Antibody variants against a bacterial transcriptional regulator

An asparagine on a loop of the target, a bacterial transcriptional regulator, sat where the starting antibody's CDR-L1 and CDR-L3 met, and was hydrogen-bonded to both. Every structure and binding change described here came from computational prediction, and none was measured.

Target: MPEITRFYGIVIKMYFGDHLPPHFHAIYGEYVGMFNINTLEMIEGDLPKRAREMIIEWASKYQNELLDIWESQKFIRLPGLE

Starting antibody Fv: VH: QVQLQESGPGLVKPSETLSLTCTVSGFSVSNYSWHWVRQAPGKGLEWLGVIDRKGKTEYNTPFTSRLTISVDTSKNQFSLKLSSVTAADTAVYYCARIGHAGFGHWGQGTLVTVSS VL: EIVLTQSPDFQSVTPKEKVTITCRASQSVGRGLHWYQQKPDQSPKLLIKHISTLLSGIPSRFSGSGSGTDFTLTINSLEAEDAATYYCQQTNSFTGTFGQGTKLEIK

Predicted structure:
Amino acid sequence: MPEITRFYGIVIKMYFGDHLPPHFHAIYGEYVGMFNINTLEMIEGDLPKRAREMIIEWASKYQNELLDIWESQKFIRLPGLE
Amino acid sequence: QVQLQESGPGLVKPSETLSLTCTVSGFSVSNYSWHWVRQAPGKGLEWLGVIDRKGKTEYNTPFTSRLTISVDTSKNQFSLKLSSVTAADTAVYYCARIGHAGFGHWGQGTLVTVSS
Amino acid sequence: EIVLTQSPDFQSVTPKEKVTITCRASQSVGRGLHWYQQKPDQSPKLLIKHISTLLSGIPSRFSGSGSGTDFTLTINSLEAEDAATYYCQQTNSFTGTFGQGTKLEIK
Repeated sequence: MPEITRFYGIVIKMYFGDHLPPHFHAIYGEYVGMFNINTLEMIEGDLPKRAREMIIEWASKYQNELLDIWESQKFIRLPGLE
Repeated sequence: QVQLQESGPGLVKPSETLSLTCTVSGFSVSNYSWHWVRQAPGKGLEWLGVIDRKGKTEYNTPFTSRLTISVDTSKNQFSLKLSSVTAADTAVYYCARIGHAGFGHWGQGTLVTVSS
Repeated sequence: EIVLTQSPDFQSVTPKEKVTITCRASQSVGRGLHWYQQKPDQSPKLLIKHISTLLSGIPSRFSGSGSGTDFTLTINSLEAEDAATYYCQQTNSFTGTFGQGTKLEIK
């Protein structure tokens, strides 16, 4: 599972060829959440509130790029959250 | 290029099982999610179900008791079986791959008529 | 289950006029809303992905807009070749369901 980016102890990863909806995984220590790229909502898992807020902020900046990665099924790294 | 081709009998008798196969070229069937969609004459598009790369299936609610979607990796194919058919199941059946936003790769479609 | 409701079901239109088709989702689909064109005896053709992104080769008279649950396909200056049935599709769940369709005919 390729790493798309990381920031503040959060690692963002995607699976290729996976089912709908388009999604990514965020890993923060022992916590893992799965996020819908269409809506930017967490659809599975559990994460501390502050981590969720940073993930959503980051993902809102790169939503188009995340959809493009999902569509192409080709690895590309993205900038982290500043 | 990715190509999808539906095949199977064009005529099925009522109460029997409709069986179709989608042959995939250009990609491994084991690496993507695969969908079936149909369209009755003069009607809209109806999503039937999906099988993901791990073999997990999901079916549209009206079809949960009658529909089976499966994959044969040795032939690079995935298949649809719809049991207990009636005239209401007469339609053009399409196979499709997820891999573009929406369904960017569709088969040509095959007409299946349910008639005595 | 996400239900997509299109409006209108049917519209008779004059060439060169602006045409608007709407799609309403029963719950938010975010960016997971796409538009297809289907001409008689043809497979559906994807026109617009992720609300507003035109596919390669699609004329610029087509545009898409909207957010959340309310979406619009616009044809700014209708051509005769645009007579077809149009479908919205959502990809915001494990399923990939369609609206009921909007048929455009030339007056």

Numbering is sequential along each chain, which makes that asparagine Asn38. The light chain also lay against the target's helix at Gln63, Asn64, Leu67 and Glu71. Both chains met the target's loop from Phe16 to Leu20, and the heavy chain reached its Gln73. The starting design served as the first running best.

Design 1. Tyrosine was put in place of heavy-chain Glu58, a CDR-H2 residue with no lasting contact with the target. Predicted binding was essentially unchanged, and the glutamate stayed. The new ring rested against the target's His19, but that contact apparently added little.

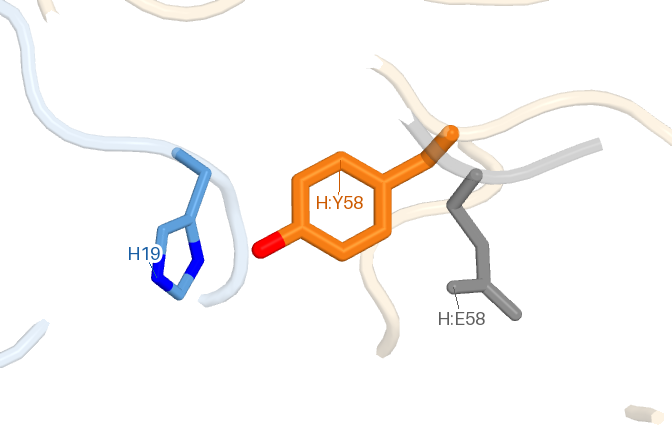
Tyrosine (orange) in place of heavy-chain Glu58 (gray), with the target's His19 (blue). Here and below, any dashes link polar atoms that lie close in one sampled model; only those that persist from model to model count as bonds in the text.

Design 2. This design had alanine in place of light-chain Gly32, whose backbone in CDR-L1 hydrogen-bonded to the target's Asn38. Predicted affinity was far lower than for the running best. The antibody could not be placed reliably on the target, possibly because this spot had no room for even a methyl group, or because the loop needed a backbone shape that favors glycine.

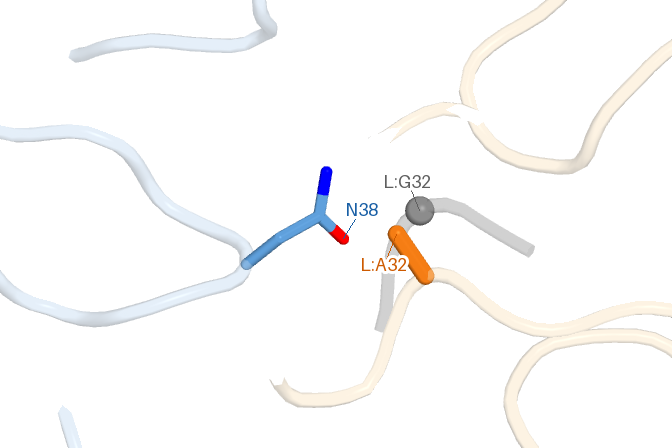
Alanine in place of light-chain Gly32, with the target's Asn38.

Design 3. In CDR-L3, serine went in place of light-chain Asn92, which hydrogen-bonded to the target's Asn36 and Asn38. Predicted binding was improved, and this became the running best. The serine kept a bond to Asn38 and used its backbone to bond to Asn36. A shorter polar side chain may have let the loop settle more comfortably against these asparagines.

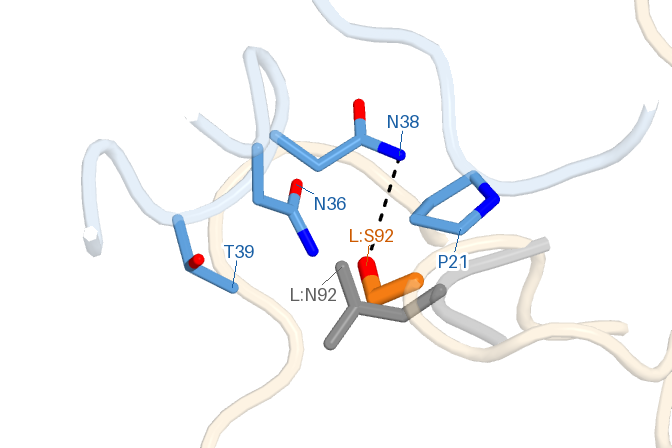
Serine in place of light-chain Asn92, with the target's Pro21, Asn36, Asn38 and Thr39.

Design 4. Leucine in place of light-chain Arg31 came with glutamine in place of light-chain Gly32. The arginine had bonded backbone to backbone with the target's Asn38, lain along Gln63 and Leu67, and hydrogen-bonded to Asn64, while the glycine now only grazed Asn38. The pair was computed to be strongly unfavorable, and no dependable binding arrangement emerged. Leucine cannot make side-chain hydrogen bonds, though design 2 suggested that losing the glycine could have been enough.

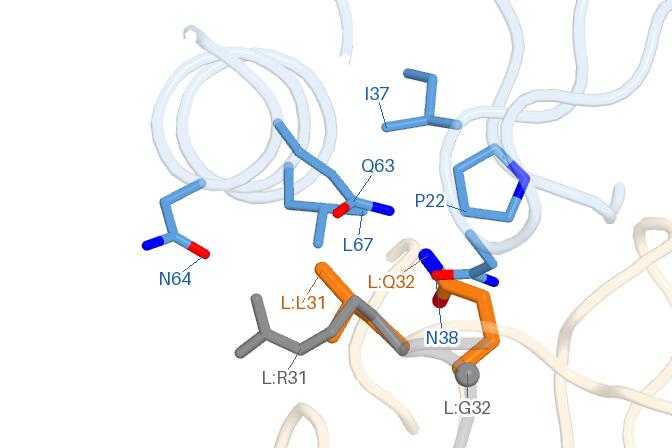
Leucine and glutamine in place of light-chain Arg31 and Gly32, overlaid on the earlier pose, with the target's Asn38, Gln63, Asn64 and Leu67.

Design 5. The light chain received threonine in place of Gly30, which brushed the target's Asn38 and Thr39, and valine in place of His50, which leaned from CDR-L2 onto the target's Leu67. Predicted binding was sharply reduced. The modelled complex was too uncertain to interpret, so either a disturbed CDR-L1 or poorer packing on the helix could have been responsible.

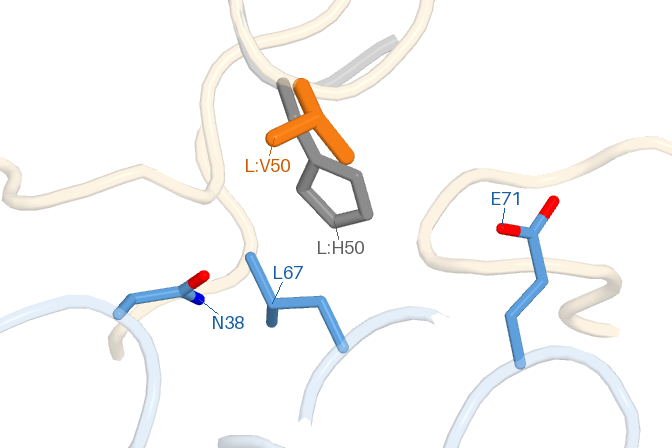
Valine in place of light-chain His50, overlaid on the earlier pose, with the target's Asn38, Leu67 and Glu71.

Design 6. Alanine stood in place of light-chain Lys49, a framework residue salt-bridged to the target's Glu71, and valine in place of light-chain Thr91, which touched the target's Leu20 and bonded to Asn38 through its backbone. Together they were predicted to be very damaging. No trustworthy complex resulted. The changes removed a positive charge and a hydroxyl group, and their effects could not be separated.

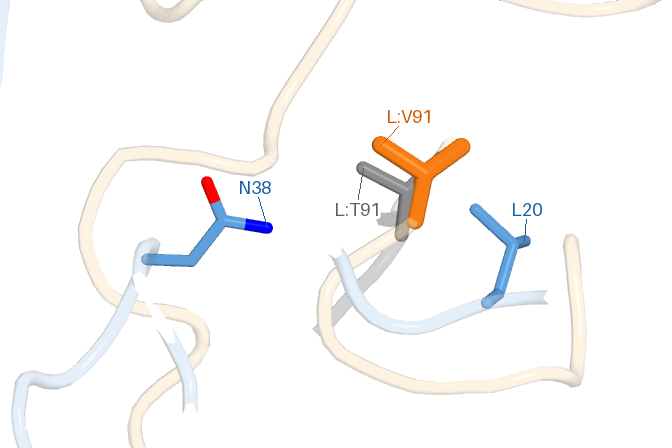
Valine in place of light-chain Thr91, overlaid on the earlier pose, with the target's Leu20 and Asn38.

Design 7. Asparagine was tried in place of heavy-chain Ser33, a CDR-H1 residue in light contact with the target's Gly17, Asp18 and His19. Predicted affinity was lower. The asparagine gained a hydrogen bond to the backbone of Asp18, so the contacts did not explain the decline.

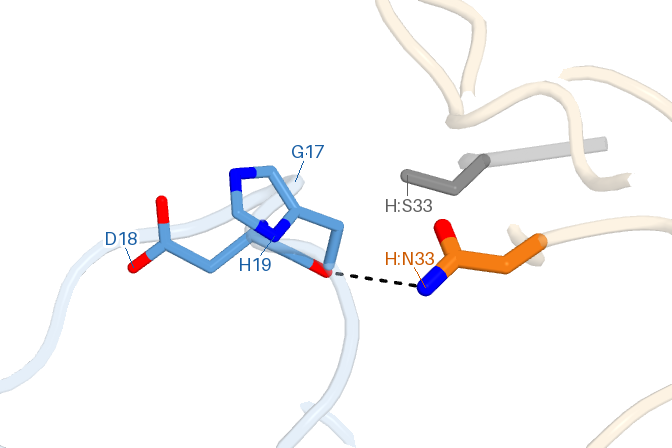
Asparagine in place of heavy-chain Ser33, with the target's Gly17, Asp18 and His19.

Design 8. CDR-H3 took glycine in place of heavy-chain Ala101 and leucine in place of heavy-chain Phe103. The alanine had shared a backbone hydrogen bond with the target's Glu71 and touched Ser72, and the phenylalanine had rested against Glu71. The combination was computed to be highly unfavorable. Glycine still bonded to Glu71, but leucine made no persistent contact, and heavy-chain His100 came away from the target's Trp70. These losses probably outweighed new packing at the target's His19 and Pro21.

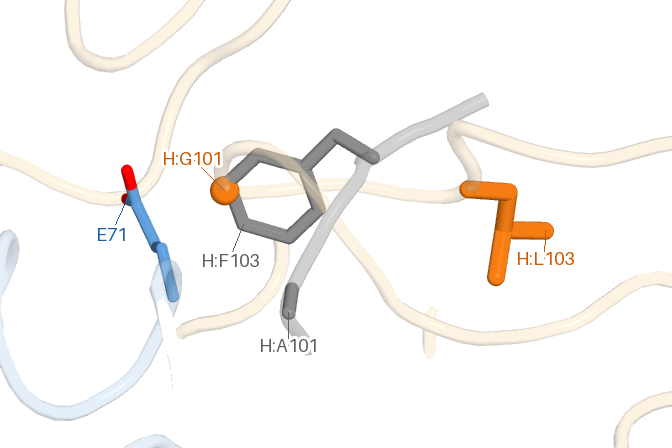
Glycine and leucine in place of heavy-chain Ala101 and Phe103, with the earlier antibody overlaid on the new pose beside the target's Glu71.

Design 9. Threonine in place of light-chain Arg31, which spanned the target's Asn38 and helix, was paired with glycine in place of light-chain Ser93, which skimmed the target's Leu20 and Pro21. Predicted binding was reduced. Threonine kept the backbone bond to Asn38 and also bonded to it through its side chain, but the helix contacts disappeared, as did the bond from light-chain Ser92 to Asn38. Threonine was probably too short to reach the helix, and glycine, though its contacts were the same, may have loosened CDR-L3.

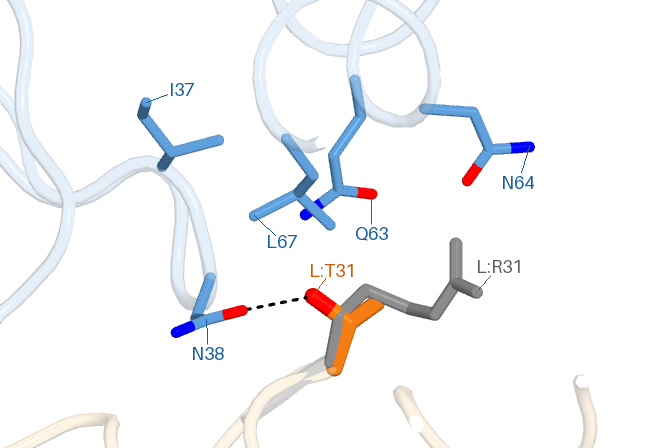
Threonine in place of light-chain Arg31, with the target's Asn38, Gln63, Asn64 and Leu67.

Design 10. The only change was valine in place of light-chain Gly30, at the fringe of the target's Asn38 and Thr39. Predicted affinity was much lower, and the antibody's position became uncertain. As with threonine in design 5, a branched side chain may have crowded the target's loop or strained CDR-L1.

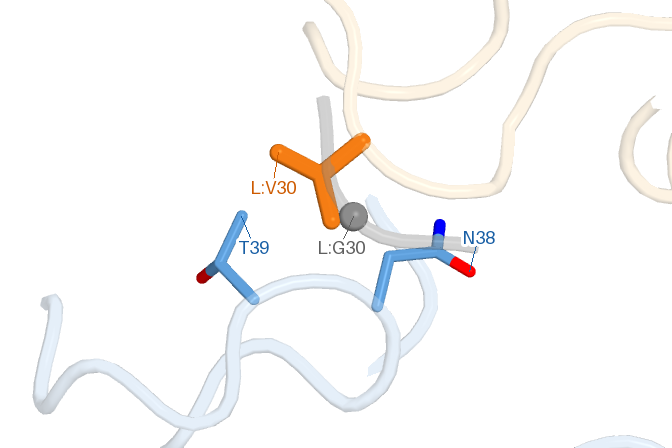
Valine in place of light-chain Gly30, with the target's Asn38 and Thr39.

Design 11. Asparagine went in place of both light-chain Lys49, the salt-bridge partner of the target's Glu71, and light-chain Ser92, which bonded to the target's Asn36 and Asn38. Predicted binding was greatly reduced. The restored light-chain Asn92 still bonded to both residues, but light-chain Asn49 scarcely reached Glu71. Undoing design 3 probably explained part of the drop, and the missing salt bridge plausibly added to it.

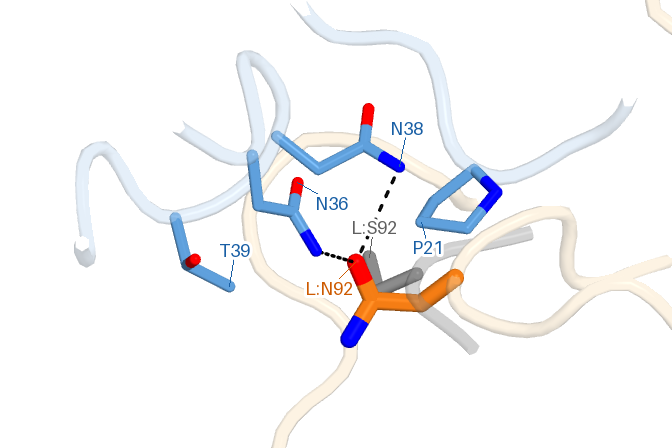
Asparagine in place of light-chain Ser92, with the target's Pro21, Asn36, Asn38 and Thr39.

Design 12. Phenylalanine in place of heavy-chain Gly99, whose backbone bonded to the target's Trp70, accompanied isoleucine in place of light-chain Ser93, at the edge of the target's Leu20 and Pro21. This pairing was predicted to be severely damaging. The isoleucine remained peripheral, while the phenylalanine found no stable contact and heavy-chain His100 lost its packing on Trp70. The bulky ring may have displaced CDR-H3, although neither change was tested alone.

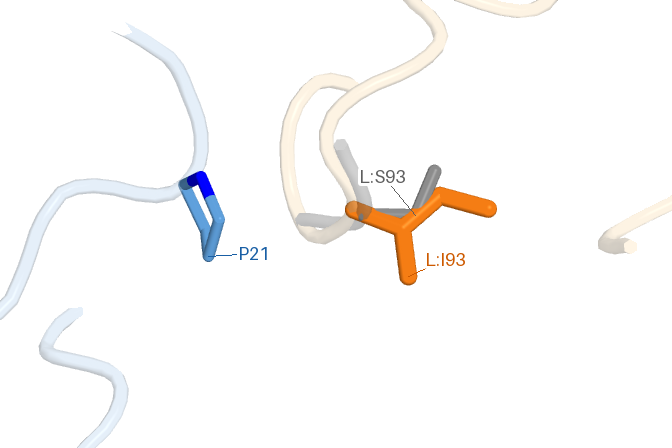
Isoleucine in place of light-chain Ser93, with the target's Pro21.

Design 13. Aspartate was put in place of heavy-chain Tyr32, and tyrosine in place of light-chain Phe94. In the running best, the former only grazed the target's Gly17 and Gln73, and the latter its Leu20 and Pro21. Predicted affinity was higher, and both changes were carried forward. The aspartate hydrogen-bonded to Gln73, while the new tyrosine lay against the target's His19 and Pro21 and bonded to Glu44. Heavy-chain Asp52 and Arg53 also gained contacts along the target's Gly17 to His19. Either the carboxylate or the added hydroxyl could have helped by finding a polar partner.

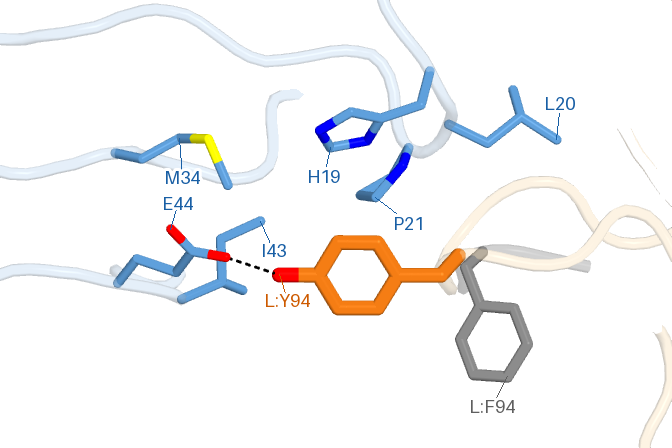
Tyrosine in place of light-chain Phe94, with the target's His19, Leu20, Pro21 and Glu44.

Design 14. Proline in place of light-chain Arg31, then bonded to the target's Asn38 and Asn64, came with tyrosine in place of light-chain Ser93, loosely beside the target's Leu20 and Pro21. Against the new running best, this was computed to be strongly unfavorable. Proline touched the target's Asn38, Gln63 and Leu67 without hydrogen bonding, and the tyrosine stayed marginal. Light-chain Thr91 lost its bond to Asn38, and heavy-chain His100 its bonds to the target's Trp70 and Gln73. Proline's lack of a backbone NH may have contributed.

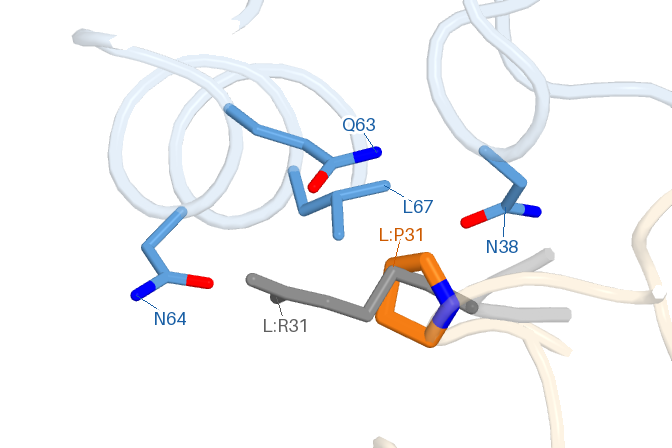
Proline in place of light-chain Arg31, with the target's Asn38, Gln63, Asn64 and Leu67.

Design 15. Alanine stood in place of light-chain Ser92, the hydrogen-bond partner of the target's Asn36 and Asn38. Predicted affinity was far lower, with no reliable placement of the antibody. Since alanine differs from serine only by the hydroxyl, the position seemed to need that group's bond to Asn38 as well as a small size.

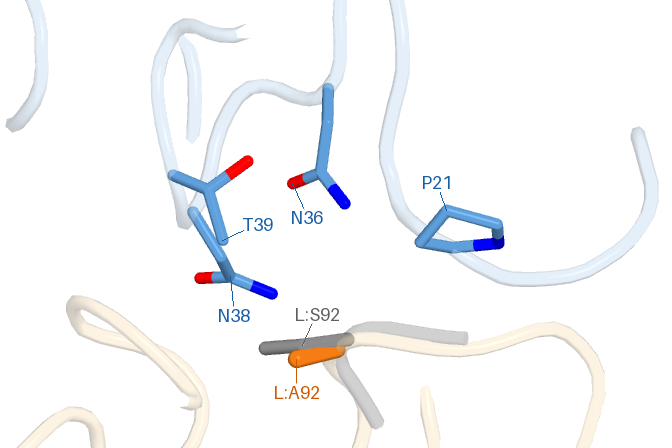
Alanine in place of light-chain Ser92, with the target's Pro21, Asn36, Asn38 and Thr39.

Design 16. This design had proline in place of light-chain Ser93, which made only glancing contact with the target's Leu20 and Pro21. The change was predicted to be highly damaging. No clear binding mode remained, perhaps because proline's constrained backbone distorted CDR-L3 between light-chain Ser92 and Tyr94.

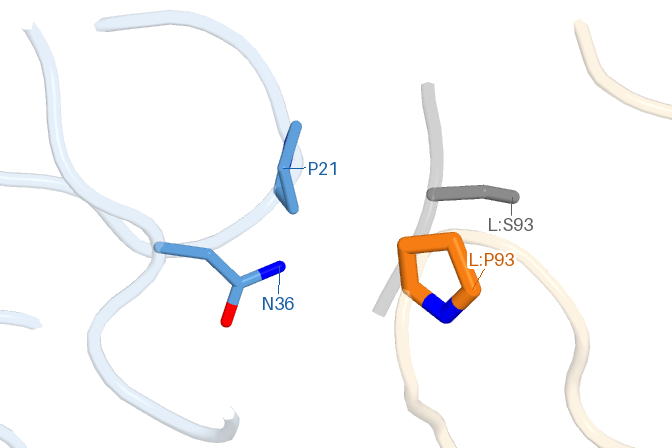
Proline in place of light-chain Ser93, with the target's Pro21 and Asn36.

Design 17. CDR-L1 received tyrosine in place of light-chain Ser28 and isoleucine in place of light-chain Gly32, which lightly touched the target's Thr39 and Asn38, respectively. Predicted binding was steeply reduced, and the complex could not be modelled with confidence. This matched the other replacements of Gly32, though the tyrosine's share was unknown.

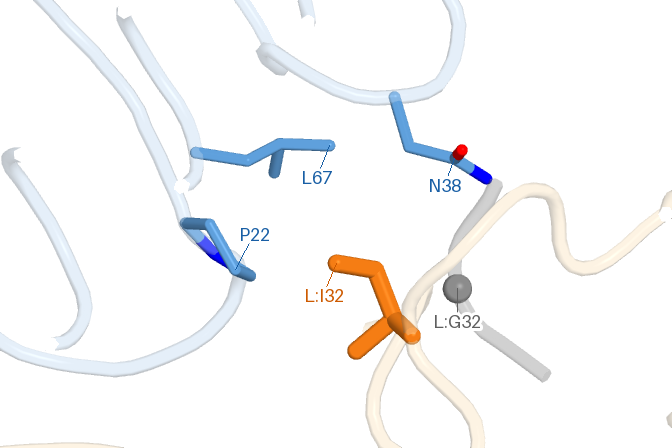
Isoleucine in place of light-chain Gly32, with the target's Pro22, Asn38 and Leu67.

Design 18. Glycine in place of heavy-chain Ala101, which bonded to the backbone of the target's Glu71 and touched Ser72, was combined with valine in place of light-chain Gly96, which brushed the target's Leu20. The pair was predicted to be advantageous and became the running best. Glycine kept a backbone bond to Glu71, and valine still only brushed Leu20. Heavy-chain His35 lost its packing on Leu20, and heavy-chain Gly99 and His100 lost bonds to the target's Trp70, so the contacts did not account for the gain. The result did suggest that the leucine was the likelier liability in design 8.

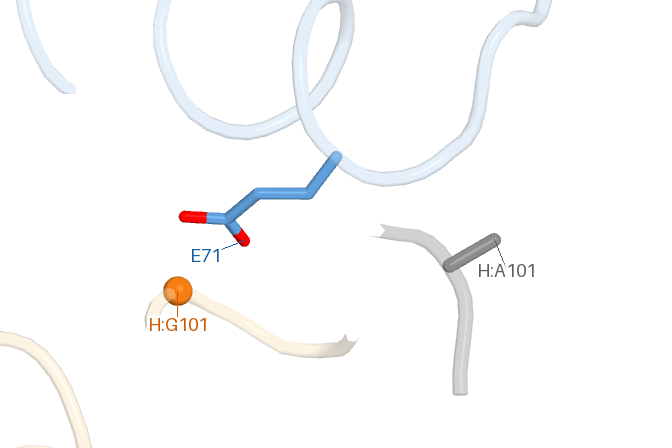
Glycine in place of heavy-chain Ala101, with the earlier antibody overlaid on the new pose beside the target's Glu71.

Design 18 was the best overall, with a confidently modelled interface and predicted affinity far higher than at the start. It carried heavy-chain Asp32 and Gly101 and light-chain Ser92, Tyr94 and Val96.

Final antibody Fv: VH: QVQLQESGPGLVKPSETLSLTCTVSGFSVSNDSWHWVRQAPGKGLEWLGVIDRKGKTEYNTPFTSRLTISVDTSKNQFSLKLSSVTAADTAVYYCARIGHGGFGHWGQGTLVTVSS VL: EIVLTQSPDFQSVTPKEKVTITCRASQSVGRGLHWYQQKPDQSPKLLIKHISTLLSGIPSRFSGSGSGTDFTLTINSLEAEDAATYYCQQTSSYTVTFGQGTKLEIK

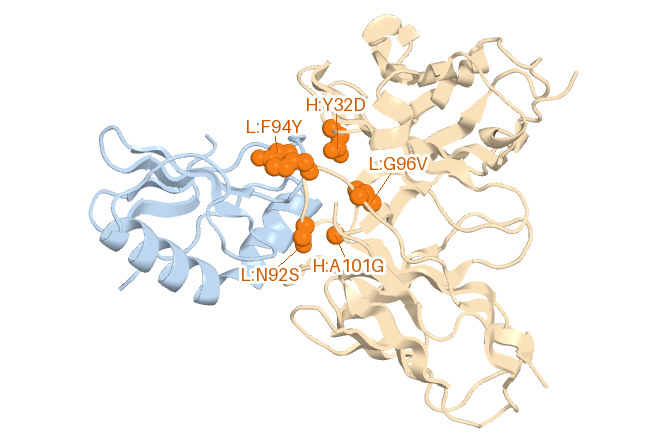
The final complex, with the target in pale blue, the antibody in pale orange and the side chains that differ from the start as orange spheres.

The predictions favored a close, hydrogen-bonded fit around the target's Asn38, supplied by the backbones of light-chain Arg31 and Thr91 and a small hydroxyl side chain at light-chain position 92. Along the target's helix, they favored the long reach of light-chain Arg31 to Asn64, light-chain His50 against Leu67, and a positive charge at light-chain position 49 facing Glu71. An aromatic ring with a hydroxyl at light-chain position 94 suited the target's His19, Pro21 and Glu44, and aspartate at heavy-chain position 32 suited its Gln73. Apart from position 92, these preferences rested on paired changes.

The predictions also favored keeping glycine at light-chain positions 30 and 32 and serine at heavy-chain position 33, which in the final design joined heavy-chain Arg53 in bonding to the target's backbone from Phe16 to Asp18. They argued against proline at light-chain position 93 and, less directly, against proline at light-chain position 31, bulk at heavy-chain position 99 and loss of the ring at heavy-chain position 103. On this target, a residue that made little contact was not necessarily free to change.